# Minibinder mutants against a Flavobacterium PrcB C-terminal domain-containing protein

The target is a PrcB C-terminal domain-containing protein from Flavobacterium.

Target sequence: MKNILILFIVFTFFCCKPKNEDFKFYECEFLFSEVAGNPFDSIDKYNKWVDNKQDAINLKVHFNDLELNKRNLDSLYKTKAQYFFIIGGGGIWVQAKNCRAEIKNDTLFIIYKPKWNREPVGEAASTMICMELDKTKYPNYRELTIDYIQE

Starting minibinder sequence: MKVEADGIEVDAESEMEGDKLVVRAKVKFEGEEKDLEFVYSRMYLYMAEDDDVKKSGIVELPDELIVVVVTLSKEDGEYKVEVEAVKFKL

The predicted pose of the binder on its target:
């Protein structure tokens, strides 16, 4: 019994790929003026790099984890860059905890595992997610192509 | 329910309105009051059966932001709503 449980736990652990510590994912929001209209009309407007305090302040970035909002932005952007993106809808929900990143060649792949509503309710549930990158390890991050892989 | 932090008082109530759970929060700071509304449609209610579902909103002040986070969870067959707030300087 105990040996079977231990083997099952180890097997489950081997089937789960560990997340790369250089990339962290958080759920977040921008505050946009009424000039933007429907935020989904121009998704490229929201999918962008933020790597300095002034841009973060201008966009009024805020996080669903309150402690992340308390971080010193000057210190943060010394070593981090952030890529914000909208994902989900069409009966799927994407959580930040189910995202990871891999770089292959010149492409940064955002790999996500969505949740499905087996009984669709006809409502889109889009999420804005922040991918926080260690830019000291990836100084050319702005030159990467961003692509998505659904698992 | 009432939450106080950093001179902020948030008084929030939740109510099922049809098939949606609506959380209405009154955010009080320095004699001002602002209202926030968070809607958990049927899709979000299904999500809450497996994991906590967070939504956030802000109240803009001249030099600061108030961030309000609502957490929806399902415990023992009942929906539970928790509210937290923080203020930070721009």
């Amino acid at each position: 019994m105990k040996n079977i449980l231990i083997l099952f736990i180890v097997f489950t652990f081997f089937c789960c790929k560990p997340k790369n510590e250089d990339f962290k994912f958080y759920e977040c929001e921008f505050l946009f003026s009424e000039v933007a209209g429907n935020p989904f009309d121009s998704i490229d407007k929201y999918n962008k790099w933020v790597d300095n305090k002034q841009d973060a302040i201008n966009l009024k970035v805020h996080f669903n984890d309150l402690e992340l909002n308390k971080r010193n932005l000057d210190s943060l952007y010394k070593t981090k860059a952030q890529y914000f993106f909208i994902i989900g809808g069409g009966g799927i929900w994407v959580q930040a905890k189910n995202c990871r990143a891999e770089i292959k060649n010149d492409t940064l792949f955002i790999i996500y595992k969505p949740k499905w509503n087996r009984e669709p309710v006809g409502e889109a549930a889009s999420t804005m997610i922040c991918m926080e990158l260690d830019k000291t390890k990836y100084p050319n991050y702005r030159e990467l192509t961003i692509d998505y892989i659904q698992e | 329910m009432k939450v106080e932090a950093d001179g902020i008082e948030v008084d929030a109530e939740s109510e099922m309105e049809g098939d949606k759970l609506v959380v209405r929060a009154k955010v009080k700071f320095e004699g001002e009051e602002k209202d926030l509304e968070f809607v958990y449609s049927r899709m979000y209610l299904y999500m809450a059966e497996d994991d906590d579902v967070k939504k956030s909103g802000i109240v803009e002040l001249p030099d600061e932001l108030i961030v309000v986070v609502v957490t929806l969870s399902k415990e023992d067959g009942e929906y539970k709503v928790e509210v937290e707030a923080v203020k930070f300087k721009l």

All structures and outcomes here are computed by structure prediction, and none is measured.

## E84R

The predicted outcome of E84R for engagement of the target is a large loss. In the starting design, which is the first working design, Glu84 sits on a binder strand and rests against the target's helical Leu66. With arginine there, the model cannot place the binder reliably, so there are no new contacts to interpret.

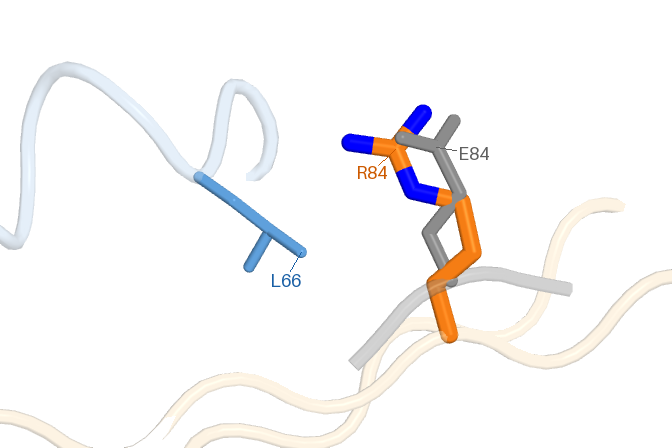
E84R beside Leu66, with the old side chain in gray, the new one in orange and the target in blue. In every panel, a dashed line is a polar contact in that particular model; the discussion ignores those that don't recur across predictions.

## E84I

Given E84I, the model expects greatly diminished binding. Isoleucine might seem a natural partner for the target's Leu66, but this mutant also has no dependable binding position. Hydrophobicity alone is evidently not enough to replace the glutamate.

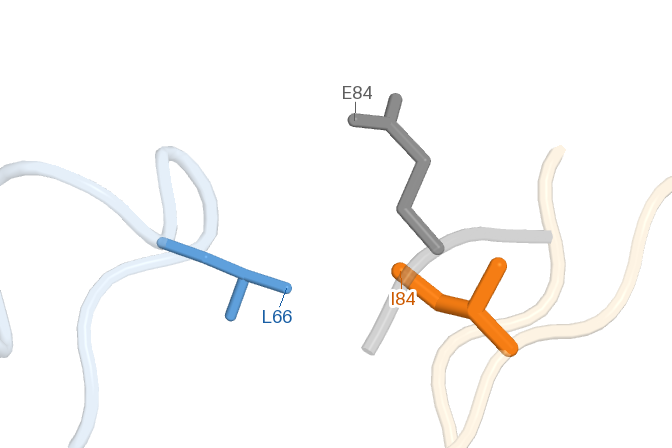
E84I and the target's Leu66.

## Y44Q

Our model suggests that Y44Q has little effect on recognition of the target. Tyr44, in the binder's first helix, lies against the target's Ala125, whereas glutamine finds no lasting partner. The neighbouring Met43 gains contact with the target's Ile92 and Trp93, which may compensate. The working design keeps tyrosine.

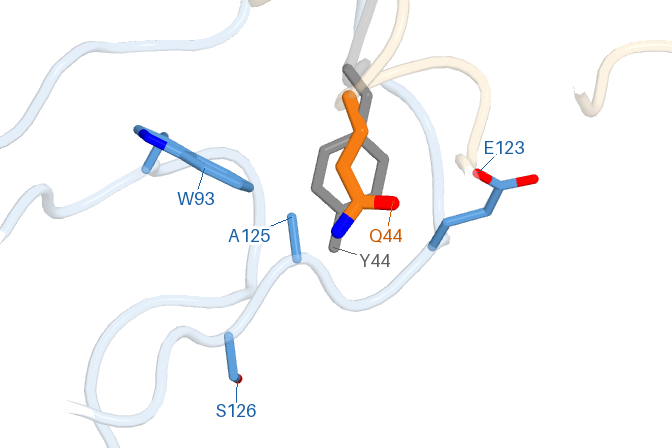
Y44Q with the target's Trp93, Glu123, Ala125 and Ser126.

## M47N

Predicted affinity after M47N stands above that of the working design. Met47, on the same helix, touches the target's Trp93, and the shorter, polar asparagine does too. Elsewhere, the binder's Ile58 gains contact with the target's Lys60. A compact side chain may let the binder settle better, though the contacts do not establish this. M47N is carried forward.

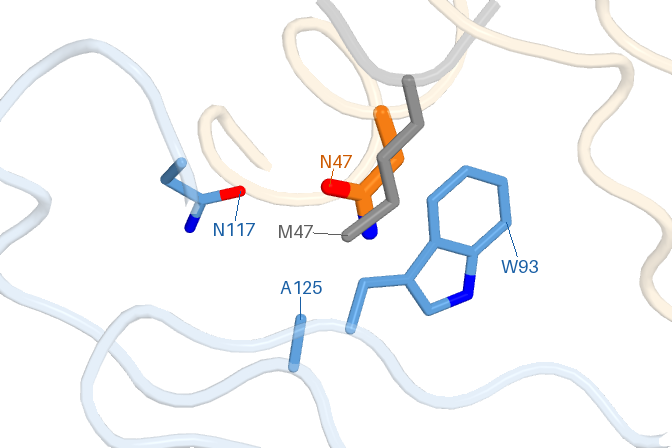
M47N with the target's Trp93, Asn117 and Ala125.

## D51A

With D51A in place, the binder is predicted to underperform the working design. Asp51, in a binder loop, lies against the target's Trp93, hydrogen-bonds to Gln95 and forms salt bridges with Lys97 and Lys115. Alanine only grazes Lys97. The likely cost is the loss of a carboxylate well matched to this positively charged patch.

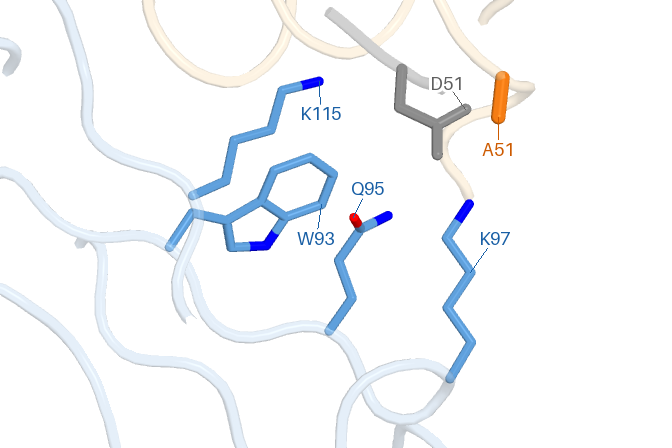
D51A with the target's Trp93, Gln95, Lys97 and Lys115.

## Y46R/K55R/I58M

The modelled outcome of Y46R/K55R/I58M for engagement of the target is an improvement. On the binder's helix, Tyr46 rests on the target's Glu119 and Val121, while arginine only brushes Asn117. On a binder strand, Lys55 scarcely reaches the target's Asn64, while arginine forms a salt bridge with Glu29. Further along that strand, Met58 keeps the contacts that isoleucine makes with the target's Lys60 and His62.

Backbone hydrogen bonds also appear from the binder's Ser56 to the target's Asn64 and from its Leu90 to the target's Lys53. The binder's Asp51 loses its bridge to Lys115, and its Val67 leaves Leu66. No change can be credited separately, and all three enter the working design.

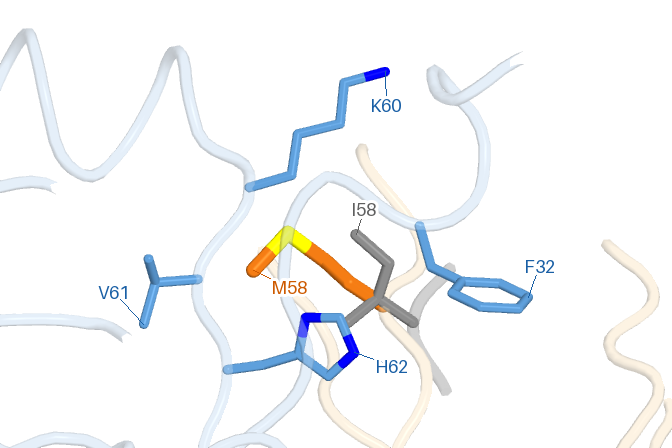
I58M with the target's Phe32, Lys60, Val61 and His62.

## V69Y

Given V69Y, the model expects much weaker binding. Val69, on a binder strand, fits against the target's Asn64 and Leu66. With tyrosine, no trustworthy arrangement of the complex emerges, plausibly because the ring is too bulky for a space that suits valine.

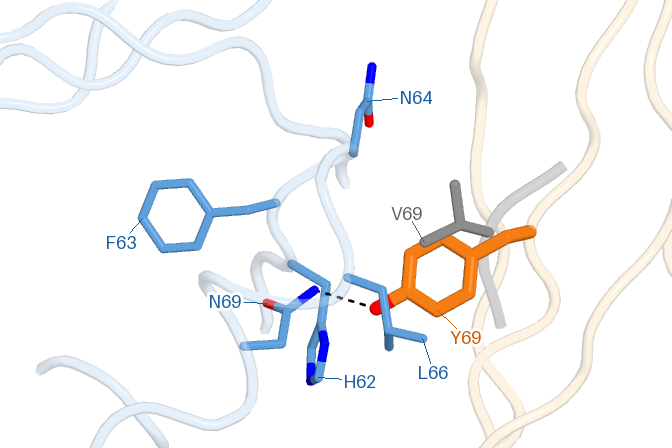
V69Y with the target's His62, Phe63, Asn64, Leu66 and Asn69.

## M58Q

Our model suggests that M58Q strongly hinders recognition of the target. Methionine lies across the target's Lys60 and His62. Glutamine keeps His62, hydrogen-bonds to it and touches Leu31, but loses Lys60. The backbone hydrogen bonds from the binder's Ser56 and Leu90 disappear as well. Since isoleucine and methionine both serve here, the site probably prefers a nonpolar side chain to an extra hydrogen bond.

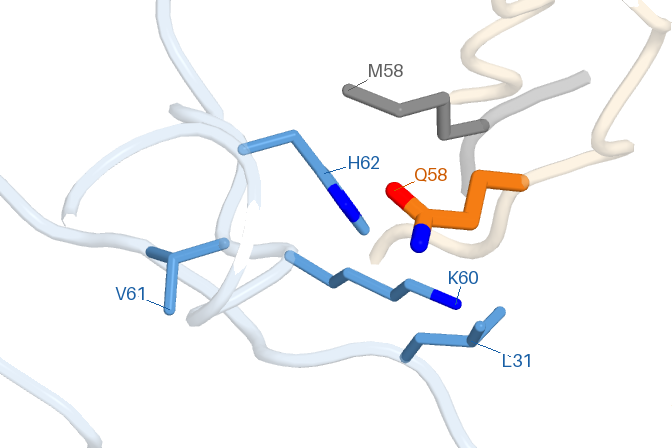
M58Q with the target's Leu31, Lys60, Val61 and His62.

## E84K

Predicted affinity after E84K falls below that of the working design. Like glutamate, lysine rests on the target's Leu66. The binder's Arg46 gains contact with the target's Glu119, but its Ser56 loses the backbone hydrogen bond to Asn64. Charge reversal may contribute, although Glu84 shows no salt bridge to the target that would explain it.

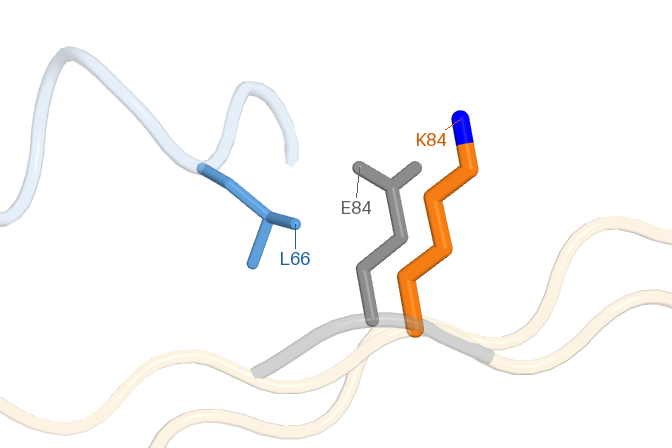
E84K and the target's Leu66.

## V67H

With V67H in place, the binder is predicted to fall far short of the working design. Val67, on the same strand as Val69, touches the target's His62 and Asn69. Histidine keeps both and adds a hydrogen bond to Asn69, yet the binder's Ser56 and Leu90 lose backbone hydrogen bonds. The larger side chain may shift the binder enough to spoil contacts elsewhere.

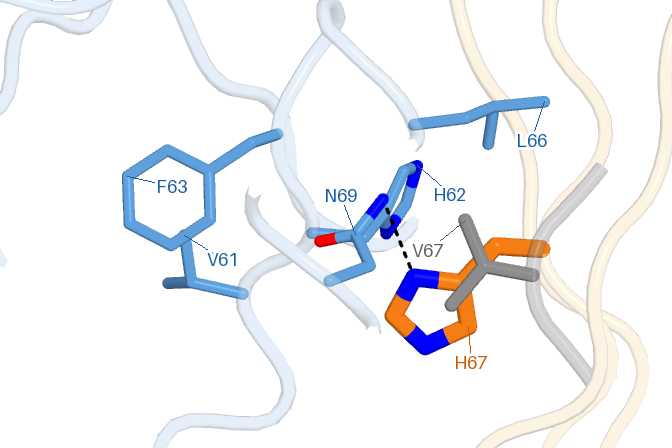
V67H with the target's Val61, His62, Phe63, Leu66 and Asn69.

## S56N

The computed outcome of S56N for engagement of the target is a loss. The binder's Ser56 makes backbone hydrogen bonds with the target's His62 and Asn64, and its side chain also bonds to Asn64. Asparagine hydrogen-bonds to both residues and touches Glu29, but the backbone bonds are gone. Serine's small size probably lets this strand lie close to the target loop.

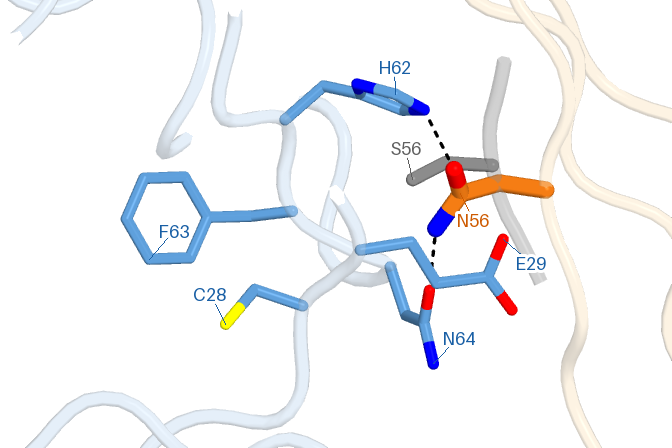
S56N with the target's Cys28, Glu29, His62, Phe63 and Asn64.

## K54E

Given K54E, the model expects diminished binding. Lys54, on that same binder strand, touches the target's Asn64 and makes a backbone hydrogen bond with it. Glutamate keeps the touch, loses the bond and brings a negative charge close to the target's Glu27. Repulsion could explain both this and the weakened hold of the binder's Ser56 on Asn64.

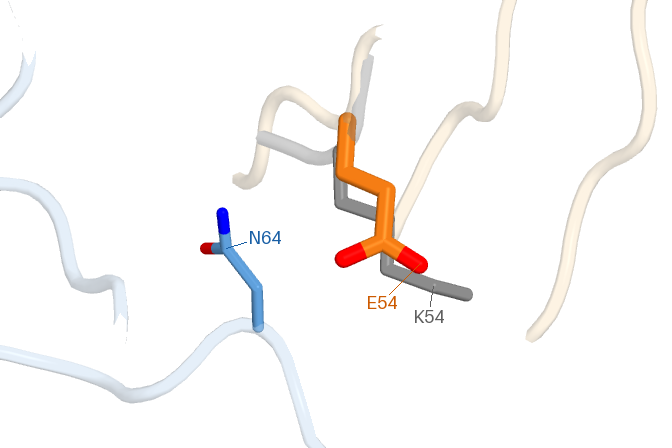
K54E and the target's Asn64.

## D51T

Our model suggests that D51T hinders recognition of the target. Threonine stays against the target's Trp93 but gives up aspartate's hydrogen bond to Gln95 and salt bridge with Lys97. The binder's Asp50 picks up a bridge to Lys115, which apparently does not compensate. As with alanine, the result points to a need for the carboxylate at position 51.

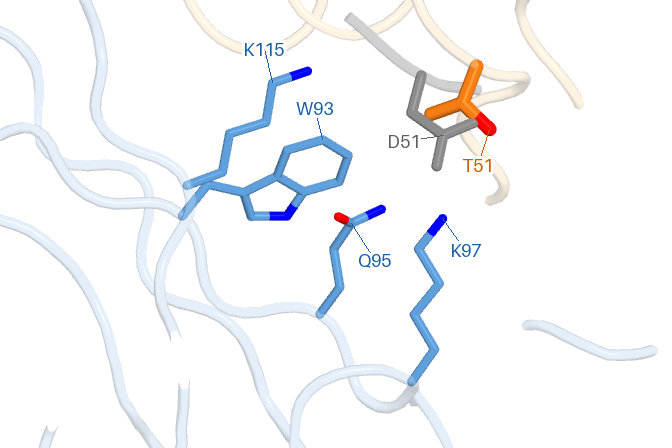
D51T with the target's Trp93, Gln95, Lys97 and Lys115.

## E84V

Predicted affinity after E84V stands far below that of the working design. Valine still touches the target's Leu66, but the binder's Ser56 loses its backbone bond to Asn64, and its Ser41 and Tyr44 leave the target's Glu123 and Ala125. Both basic and branched nonpolar replacements thus fare worse than glutamate, for reasons the local contacts do not reveal.

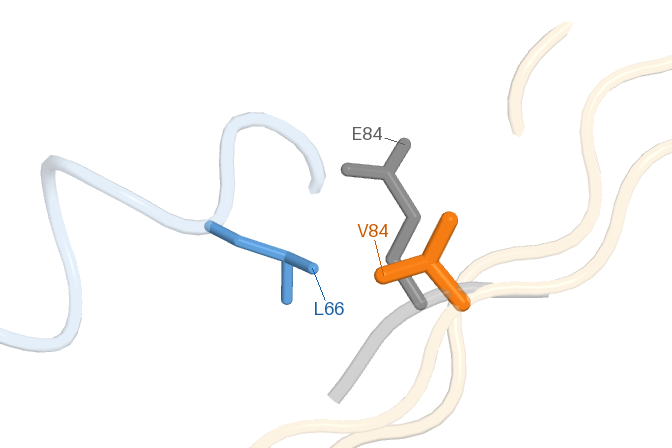
E84V and the target's Leu66.

## F88M

With F88M in place, the binder is predicted to outperform the working design. Phe88, in a loop near the binder's C-terminus, lies against the target's Asn69, whereas methionine reaches His62. Its flexible chain may fit better beside a histidine that the binder's Met58 and Val67 already touch. The gain comes even though the binder's Arg55 loses its bridge to Glu29 and its Arg46 ends up near the target's like-charged Arg118. F88M joins the working design.

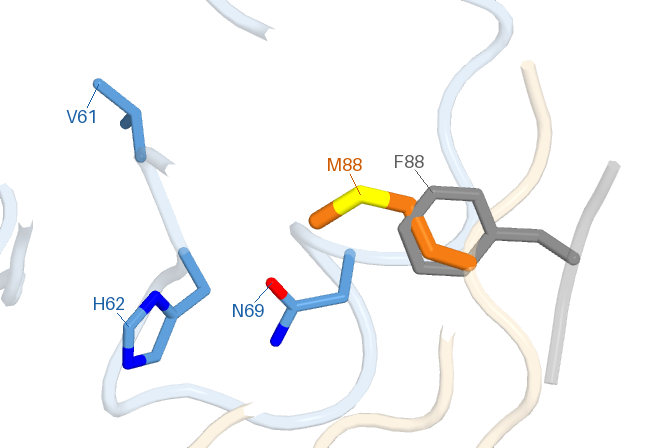
F88M with the target's Val61, His62 and Asn69.

## R46S

The predicted outcome of R46S for engagement of the target is essentially no change. The binder's Arg46 lies against the target's Arg118, while serine makes only faint contact with Arg118 and Glu119. The binder's Glu49 now touches Arg118. Relief of repulsion may offset the lost contact, or the position may simply matter little. Arginine stays.

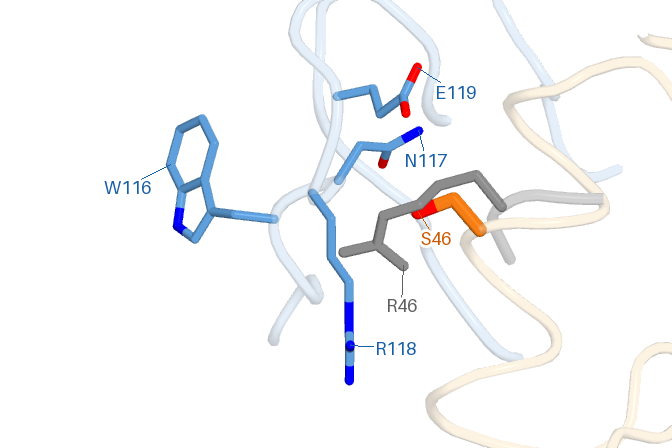
R46S with the target's Trp116, Asn117, Arg118 and Glu119.

## V67L

Given V67L, the model expects sharply diminished binding. Leucine retains valine's contacts with the target's His62 and Asn69. However, the binder's Met58 leaves His62, and its Ser56 shifts toward His62, losing the backbone bond to Asn64. Leucine and histidine differ in polarity but are both larger than valine, so size is the likely problem.

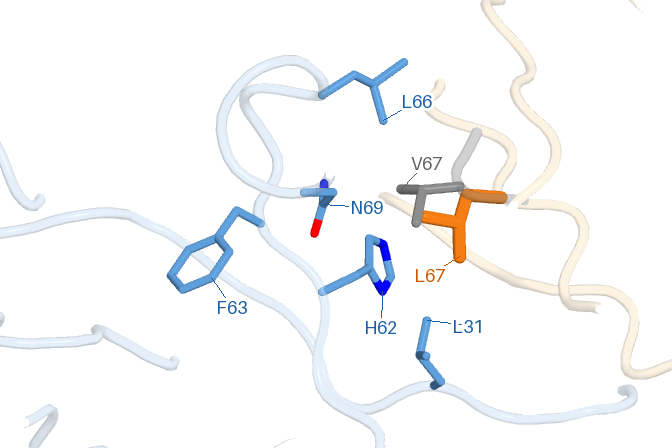
V67L with the target's Leu31, His62, Phe63, Leu66 and Asn69.

## V69N

Our model suggests that V69N severely hinders recognition of the target. Asparagine keeps valine's contact with the target's Asn64 and hydrogen-bonds to the backbone of Phe63, but loses Leu66. Together with the tyrosine mutant, this suggests that binder position 69 needs to be both small and nonpolar.

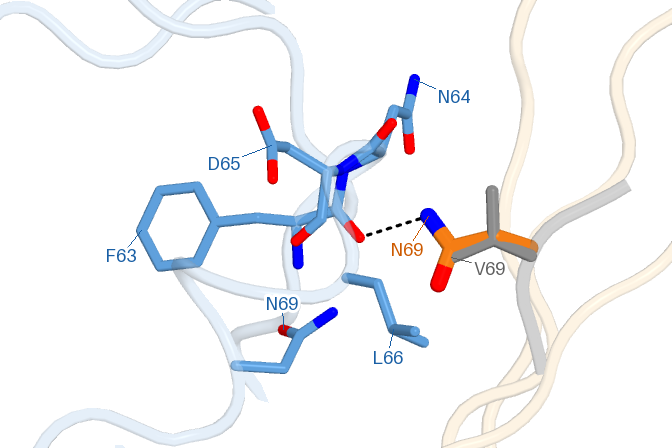
V69N with the target's Phe63, Asn64, Asp65, Leu66 and Asn69.

## Y46R/M47N/K55R/I58M/F88M

The best design overall carries Y46R/M47N/K55R/I58M/F88M. It is predicted to bind far better than the starting design, and its interface is modelled with confidence.

Final sequence: MKVEADGIEVDAESEMEGDKLVVRAKVKFEGEEKDLEFVYSRMYLRNAEDDDVKRSGMVELPDELIVVVVTLSKEDGEYKVEVEAVKMKL

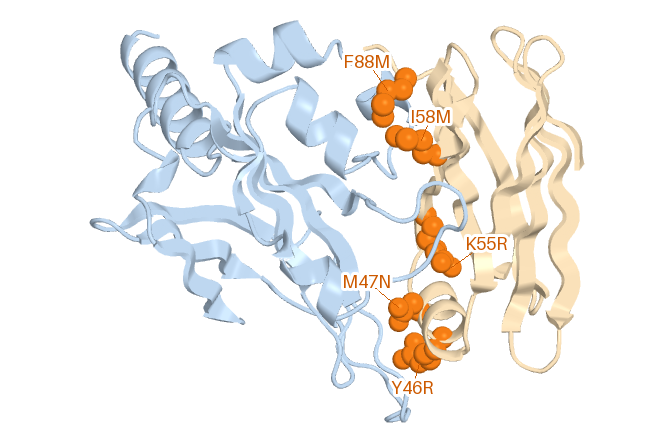
The whole final complex, with the target in pale blue, the binder in pale orange and the side chains that differ from the start as orange spheres.

## What the target wants from a binder

The predictions favor a close fit along the target's stretch from Lys60 to Lys70. On the binder, that means a small Ser56 that allows backbone hydrogen bonds to His62 and Asn64, and valines at positions 67 and 69. Around the target's His62, they favor a nonpolar residue at binder position 58 and methionine over phenylalanine at 88. The binder's Glu84, beside the target's Leu66, does better than every replacement tried. The binder's Glu60 and Val86 also contact this stretch, but remain untested.

At the patch around the target's Trp93, the predictions favor asparagine over methionine at binder position 47, and an aspartate at 51 to pair with the target's Gln95 and Lys97. Binder positions 44 and 46 appear more tolerant.

The predictions argue against enlarging the binder's Ser56, Val67 or Val69, removing the charge of its Asp51, or putting an acid at position 54 near the target's Glu27. They also argue against trading nonpolar contact for a hydrogen bond: polar replacements at binder positions 58, 67 and 69 each gain such a bond, yet are expected to bind much more weakly.